# Editing a minibinder against a Thiomicrospira Hpt domain-containing protein

Target, the Hpt domain-containing protein from Thiomicrospira: MSQPLNFKTLTHLKSVIGDSLAPILRTYLEITPPLVKELEAAIKQANAAEIKRHAHTLKGSSANIGAIDLPSLCLEMEGLARNGDVKKAEALYLKVNQAYRELETAIEQYLTTQPN

Starting minibinder: LIKMFDYLAELSKKKGIDEKEAQKLRGDLYKDQLPYANAANALENGEDPDVDMTEKEREKFQKALDKFEKAVEKVENQ

A model of the two together, with the target as the first chain:
């Protein structure tokens, strides 16, 4: 079962930043697809350092808005890149991309179910 | 990242600042820092925040951090 988003984390964040949560989530959805693309490009170039760097960035920003599956996969990606295992990183990228798409859908659904 | 914002929220409540106004301020600050969440987390842990940042990204992060620190000072002086 996929677990794209932690709603307890979002409830806590809402209590801290109030009405700013929705625009922050929309900003996340705007800035993140290019990051996923940069990770893919680094994998195609077999550039382990760039794979690690982009996976690290994606992990951090995603975790801070409450994502679950995506940060876990990015952590695994970092480990593979550290070991120079670009072939396994390429295979893992399919799961990373899917986890991002599921996260994107979950965020959009969350936003439509919040009357404020 | 969230720990520093939890601190500011607690401080604002102690000082009796209007919660709606305080949430707006924290939201603006959070938005500016979210792209640099790894760097903010590193600073909280006493680690080097410059890992994986370009000079331009570092400059933007420093600006966001300065704004946060000024907000803390303003609330402390309430």
């Amino acid at each position: 079962m996929s677990q794209p988003l932690n709603f307890k984390t979002l409830t806590h964040l809402k209590s801290v930043i109030g009405d700013s949560l929705a625009p922050i989530l929309r900003t996340y959805l705007e800035i993140t697809p290019p990051l996923v693309k940069e990770l893919e490009a680094a994998i195609k170039q077999a550039n382990a350092a760039e794979i690690k760097r982009h996976a690290h960035t994606l992990k951090g920003s995603s975790a801070n808005i409450g994502a679950i599956d995506l940060p876990s996969l990015c952590l695994e990606m970092e480990g593979l890149a550290r070991n120079g295992d670009v072939k396994k990183a390429e295979a893992l990228y399919l799961k990373v991309n899917q986890a991002y798409r599921e996260l994107e859908t979950a965020i959009e659904q969350y936003l439509t179910t919040q009357p404020n | 990242l969230i720990k520093m914002f939890d601190y500011l929220a607690e401080l604002s409540k102690k000082k009796g600042i209007d919660e709606k106004e305080a949430q707006k301020l924290r939201g603006d600050l959070y938005k500016d820092q979210l792209p640099y969440a790894n760097a903010a987390n590193a600073l909280e842990n006493g680690e080097d925040p410059d890992v994986d940042m370009t000079e331009k990204e570092r400059e933007k992060f420093q600006k966001a951090l300065d704004k946060f620190e000024k907000a803390v000072e303003k609330v402390e002086n309430q």

All structures and binding effects described here were predicted by computation, and none was measured.

## 1. P35L

P35L was predicted to bind far worse than the starting design, which remained the reference. The binder's loop residue Pro35 had no consistent contact with the target, yet with leucine the complex could not be modelled reliably. Proline restricts the backbone, so it may have held the neighbouring interface residues in place.

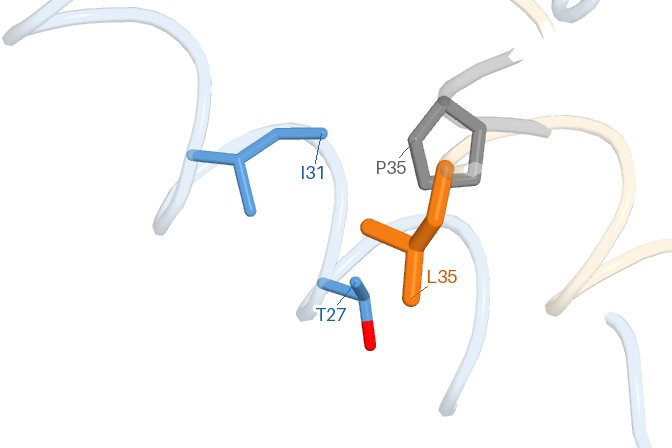
P35L near target Thr27 and Ile31, with the old side chain in gray, the new one in orange and target residues in blue. In every panel, a dashed line is a polar contact in that particular model; the description keeps to bonds found in a majority of the models.

## 2. N38A

N38A was expected to enhance affinity and became the reference. In binder helix 3, Asn38 had rested against target His56 and hydrogen-bonded to its backbone. Alanine kept only the packing, while binder Lys31, Leu34 and Ala37 gained contacts with target Thr27, Ser61 and Gly60, respectively. The smaller side chain probably let the surfaces settle closer together.

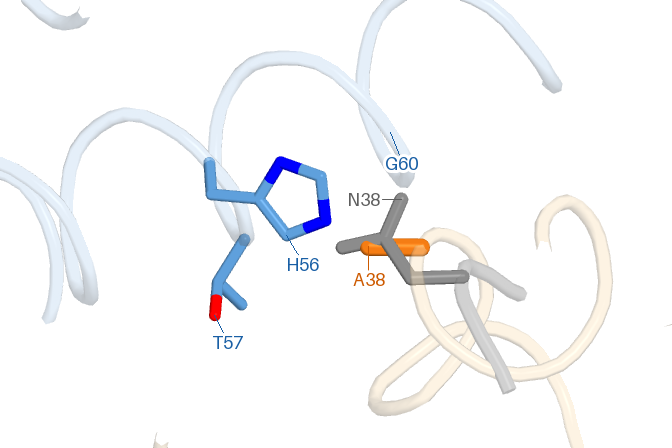
N38A beside target His56, Thr57 and Gly60.

## 3. L34W

L34W was predicted to weaken binding and was dropped. Leu34, in binder helix 2, had sat against target Ser61 and Ile65; tryptophan met Ile24, Tyr28 and Ile65. Although some contacts formed elsewhere, those with target Thr27 and Gly60 disappeared, as did a salt bridge to target Lys52. The bulky ring may have displaced its neighbours.

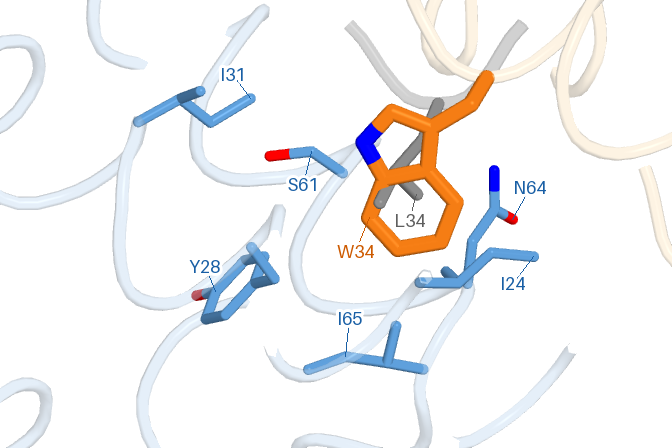
L34W among target Ile24, Tyr28, Ser61 and Ile65.

## 4. E57V

With E57V, predicted binding was much worse, and the reference stood. Glu57, in binder helix 4, had formed a salt bridge with target Arg53. Valine could not supply the negative charge, and no dependable binding arrangement emerged.

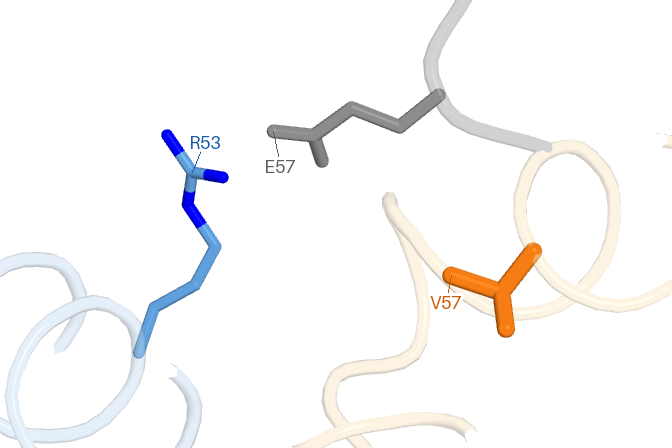
E57V laid onto the earlier design's pose, near target Arg53.

## 5. K31L

K31L left expected affinity essentially unchanged and was not adopted. At this helix 2 position, lysine and leucine both lay against target Ile24 and Thr27. The contact apparently relied on the hydrocarbon part of the side chain, with little need for a charge.

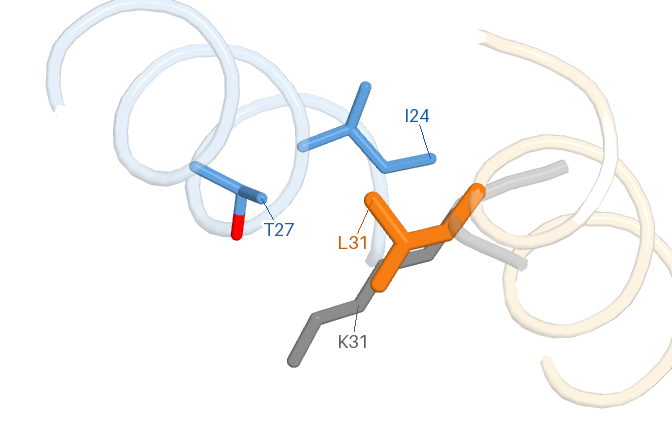
K31L beside target Ile24 and Thr27.

## 6. F5R

F5R was expected to reduce affinity sharply and was discarded. Phe5, in binder helix 1, had only grazed target Val16, but arginine left the binder's placement uncertain. So faint a contact did not explain the loss; the charged side chain may have disturbed the binder's own hydrophobic packing.

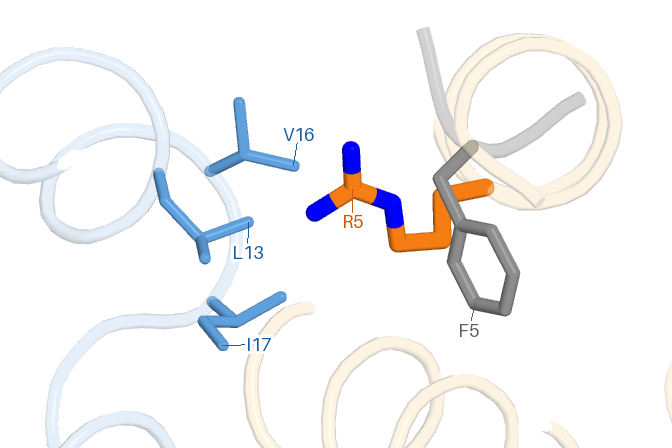
F5R near target Leu13, Val16 and Ile17.

## 7. E57P

E57P was predicted to bind much worse, so the reference kept glutamate. The salt bridge to target Arg53 was again removed, and the modelled complex was unreliable. Proline might also have strained helix 4, though the lost charge was what it shared with valine.

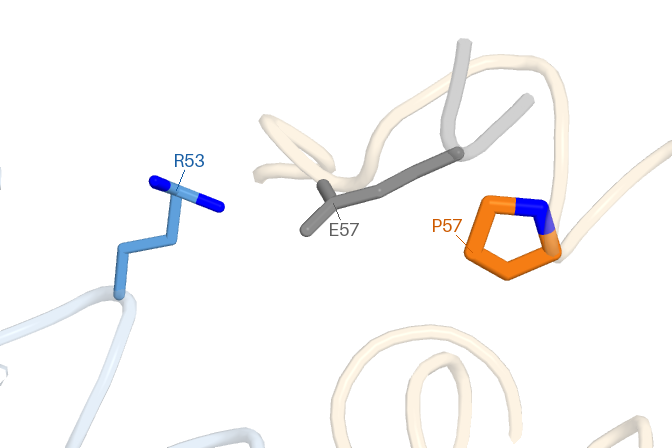
E57P laid onto the earlier design's pose, near target Arg53.

## 8. Y30Q

Y30Q brought a large drop in expected affinity and was set aside. Tyr30, in binder helix 2, had nestled against target Leu13 and Ile24 and hydrogen-bonded to the backbone of target Asn64. Glutamine yielded no convincing complex, probably because a flexible polar side chain was a poor replacement for a ring on this hydrophobic patch.

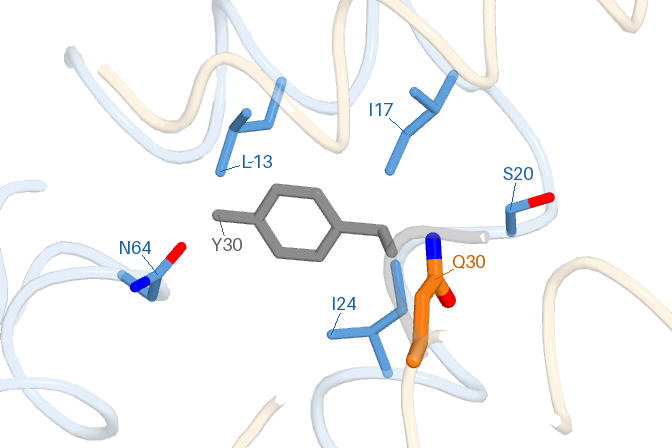
Y30Q near target Leu13, Ile24 and Asn64.

## 9. G27D

Predicted binding was far worse with G27D, which was not kept. Gly27, in binder helix 2, had lightly brushed target Ile17, Ser20 and Ile24. With aspartate, the binder found no well-defined position. The site may have lacked room for a side chain, or disfavored a charge beside the isoleucines.

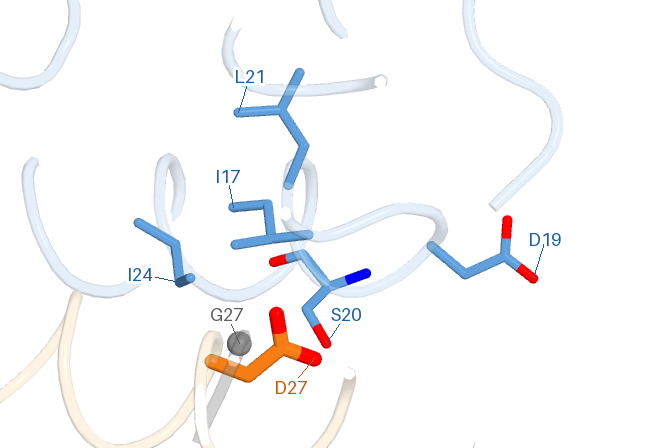
G27D laid onto the earlier design's pose, near target Ile17, Ser20 and Ile24.

## 10. R26Y

R26Y was expected to reduce affinity greatly and was rejected. Arg26, in binder helix 2, had lain along target Val16 and hydrogen-bonded to its backbone. Tyrosine did neither and only skimmed target Ile17. A hydrogen bond gained between binder Asn41 and target Asn64 apparently could not compensate.

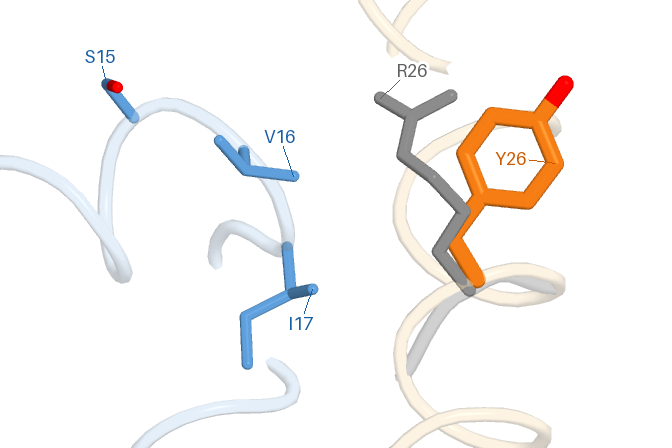
R26Y near target Ser15, Val16 and Ile17.

## 11. E57N

E57N was predicted to bind far worse, leaving the reference unchanged. Asparagine, polar but shorter and neutral, could not reproduce the salt bridge to target Arg53, and no trustworthy complex resulted. Alongside valine and proline, it suggested that the position needed glutamate's charge, and perhaps its reach.

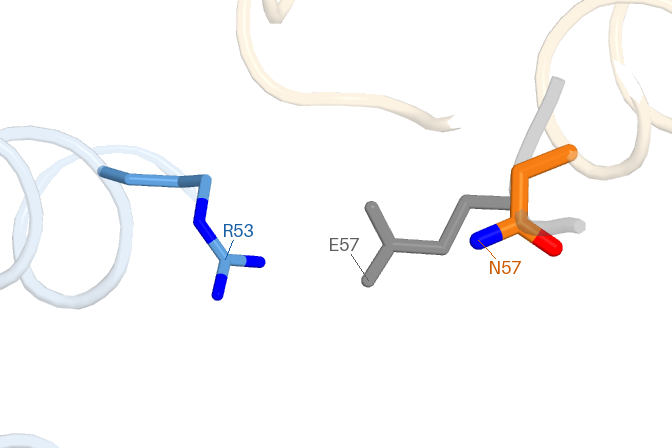
E57N near target Arg53.

## 12. Y30F

Y30F was predicted to bind better and became the reference, with N38A retained. Removing the hydroxyl eliminated the hydrogen bond to the backbone of target Asn64, but phenylalanine still contacted that residue as well as target Leu13 and Ile24. Taken with Y30Q, this suggested that the ring was the useful part. The hydroxyl's bond may not have repaid the cost of shedding water.

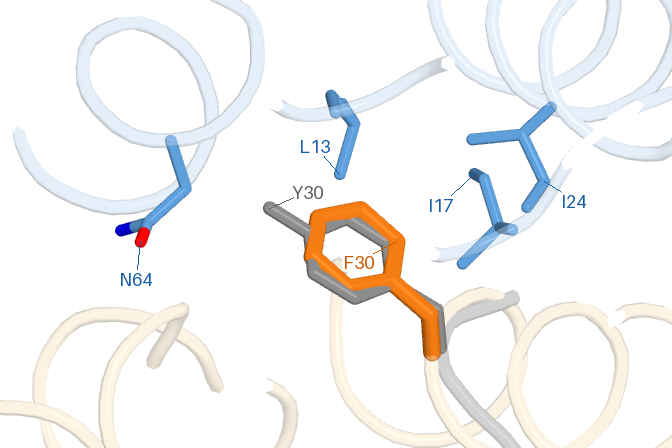
Y30F among target Leu13, Ile17, Ile24 and Asn64.

## 13. R26Y

On the new reference, R26Y was again expected to reduce affinity steeply and was dropped. Arginine had still supplied packing and a hydrogen bond to the backbone of target Val16, while tyrosine now gave no credible binding arrangement. The repeat suggested that a rigid ring could not replace arginine's long, hydrogen-donating side chain.

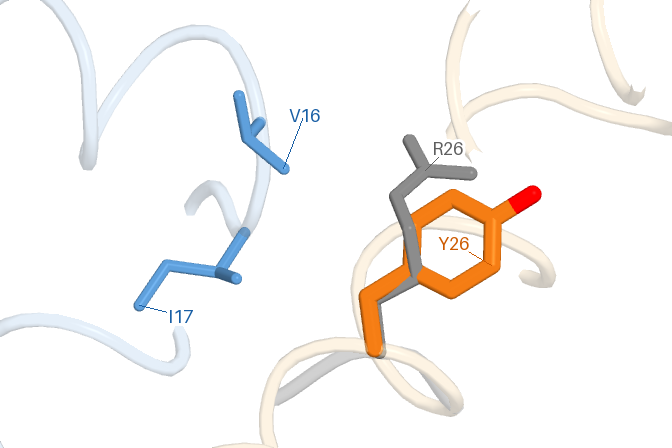
R26Y near target Val16 and Ile17.

## 14. Q23L

Q23L was predicted to bind much worse and was not carried forward. Gln23, in binder helix 2, had hydrogen-bonded to the backbone of target Ser15 while touching Ile17 and Gly18. Leucine preserved that packing and added target Val16, but lost the bond. The backbone here, where a target helix gives way to a loop, seemed to need a polar partner more than extra hydrophobic contact.

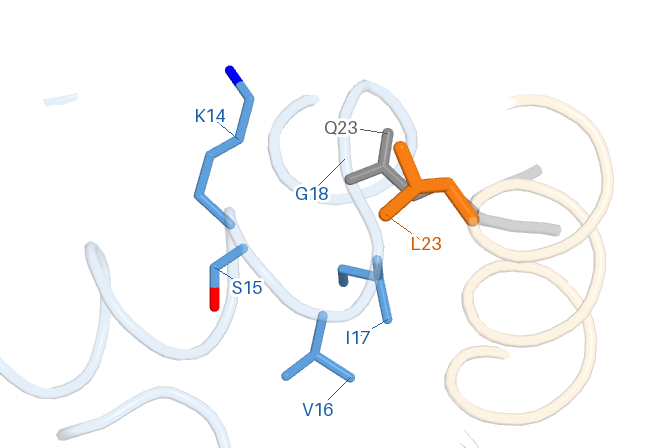
Q23L beside target Ser15, Val16, Ile17 and Gly18.

## 15. R26A

R26A was expected to reduce affinity, so arginine stayed. Alanine lost the hydrogen bond to the backbone of target Val16 and scarcely reached Val16 or Ile17. Binder Ile2 and Lys31 also lost their contacts with target His12 and Thr27, respectively. With both small and bulky replacements faring worse, Arg26 appeared to anchor this edge of the interface.

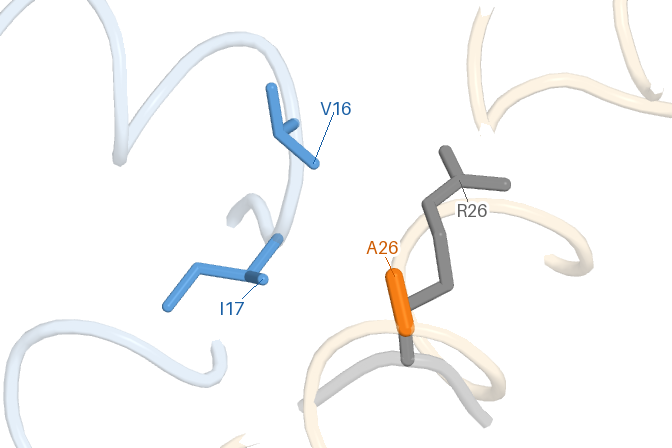
R26A near target Val16 and Ile17.

## 16. L1Y

L1Y lowered predicted affinity by a wide margin and was discarded. Both leucine and tyrosine, at the binder's N-terminus, rested against target Asn64, so the contacts offered no explanation.

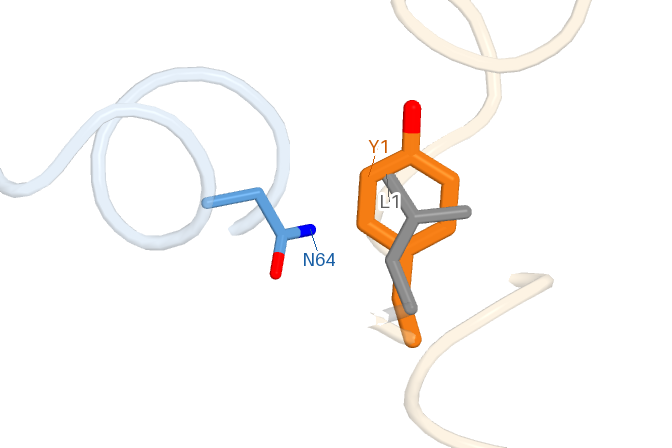
L1Y beside target Asn64.

## 17. N41D

N41D was expected to enhance affinity and joined N38A and Y30F in the reference. Asn41, in binder helix 3, had made only glancing contact with target Gly60 and Asn64, whereas aspartate hydrogen-bonded to Asn64. Its carboxylate, a strong hydrogen-bond acceptor, plausibly made a better partner. The predicted gain came even though binder Asp52 now lay near the like-charged target Glu78.

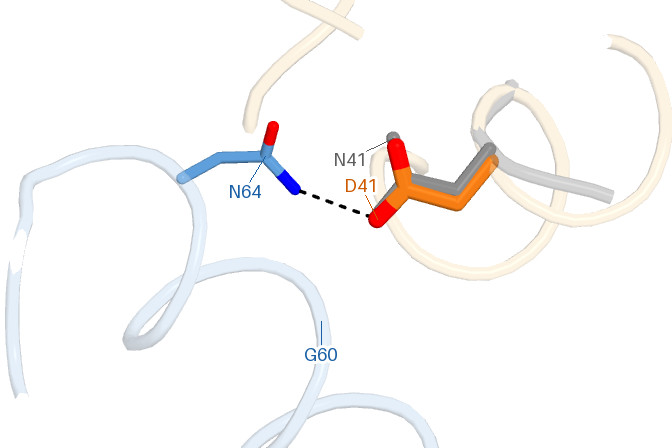
N41D beside target Gly60 and Asn64.

## 18. F5A

F5A was predicted to bind worse, and the reference was retained. Like phenylalanine, alanine made only marginal contact with target Val16. Binder Ile2, however, left target His12 for Asn64, and both Leu1 and Ile2 gained backbone hydrogen bonds to that residue. Together with F5R, this suggested that the phenyl ring helped position helix 1.

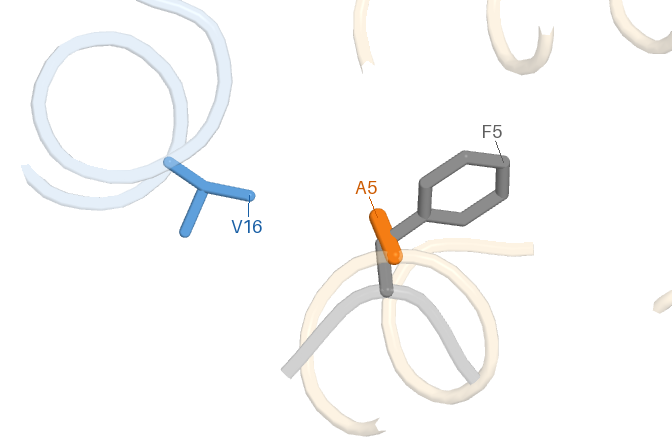
F5A near target Val16.

## The final design

The best design carried Y30F+N38A+N41D. It was predicted to bind far better than the starting design, with a confidently modelled interface.

Final sequence: LIKMFDYLAELSKKKGIDEKEAQKLRGDLFKDQLPYAAAADALENGEDPDVDMTEKEREKFQKALDKFEKAVEKVENQ

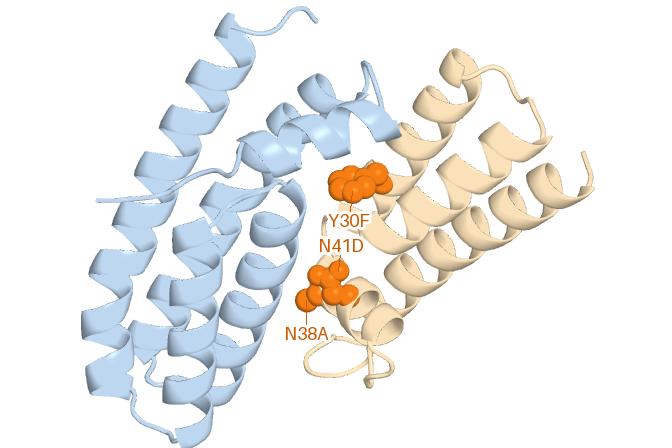
The whole final complex, with the target in pale blue, the binder in pale orange and the side chains changed by Y30F+N38A+N41D as orange spheres.

## What the predictions favor for this target

The predictions favored a snug hydrophobic centre: phenylalanine at binder position 30 against target Leu13 and Ile24, leucine at 34 against Ser61 and Ile65, and alanine at 38 against His56. Position 31 accepted either lysine or leucine against target Ile24 and Thr27.

Around that centre, they favored specific polar partners. Binder Gln23 and Arg26 hydrogen-bonded to the target backbone at Ser15 and Val16, binder Asp41 bonded to target Asn64, and binder Glu57 paired with target Arg53. Binder Phe5, Gly27 and Pro35 were worth keeping despite little direct contact, possibly for shape and fit, and Leu1 was preferred to tyrosine.

The edits to avoid, on these predictions, were a bulky ring at binder position 34, glutamine in place of the ring at 30, a charge at 5 or 27, and any that removed the polar anchors at 23, 26 or 57.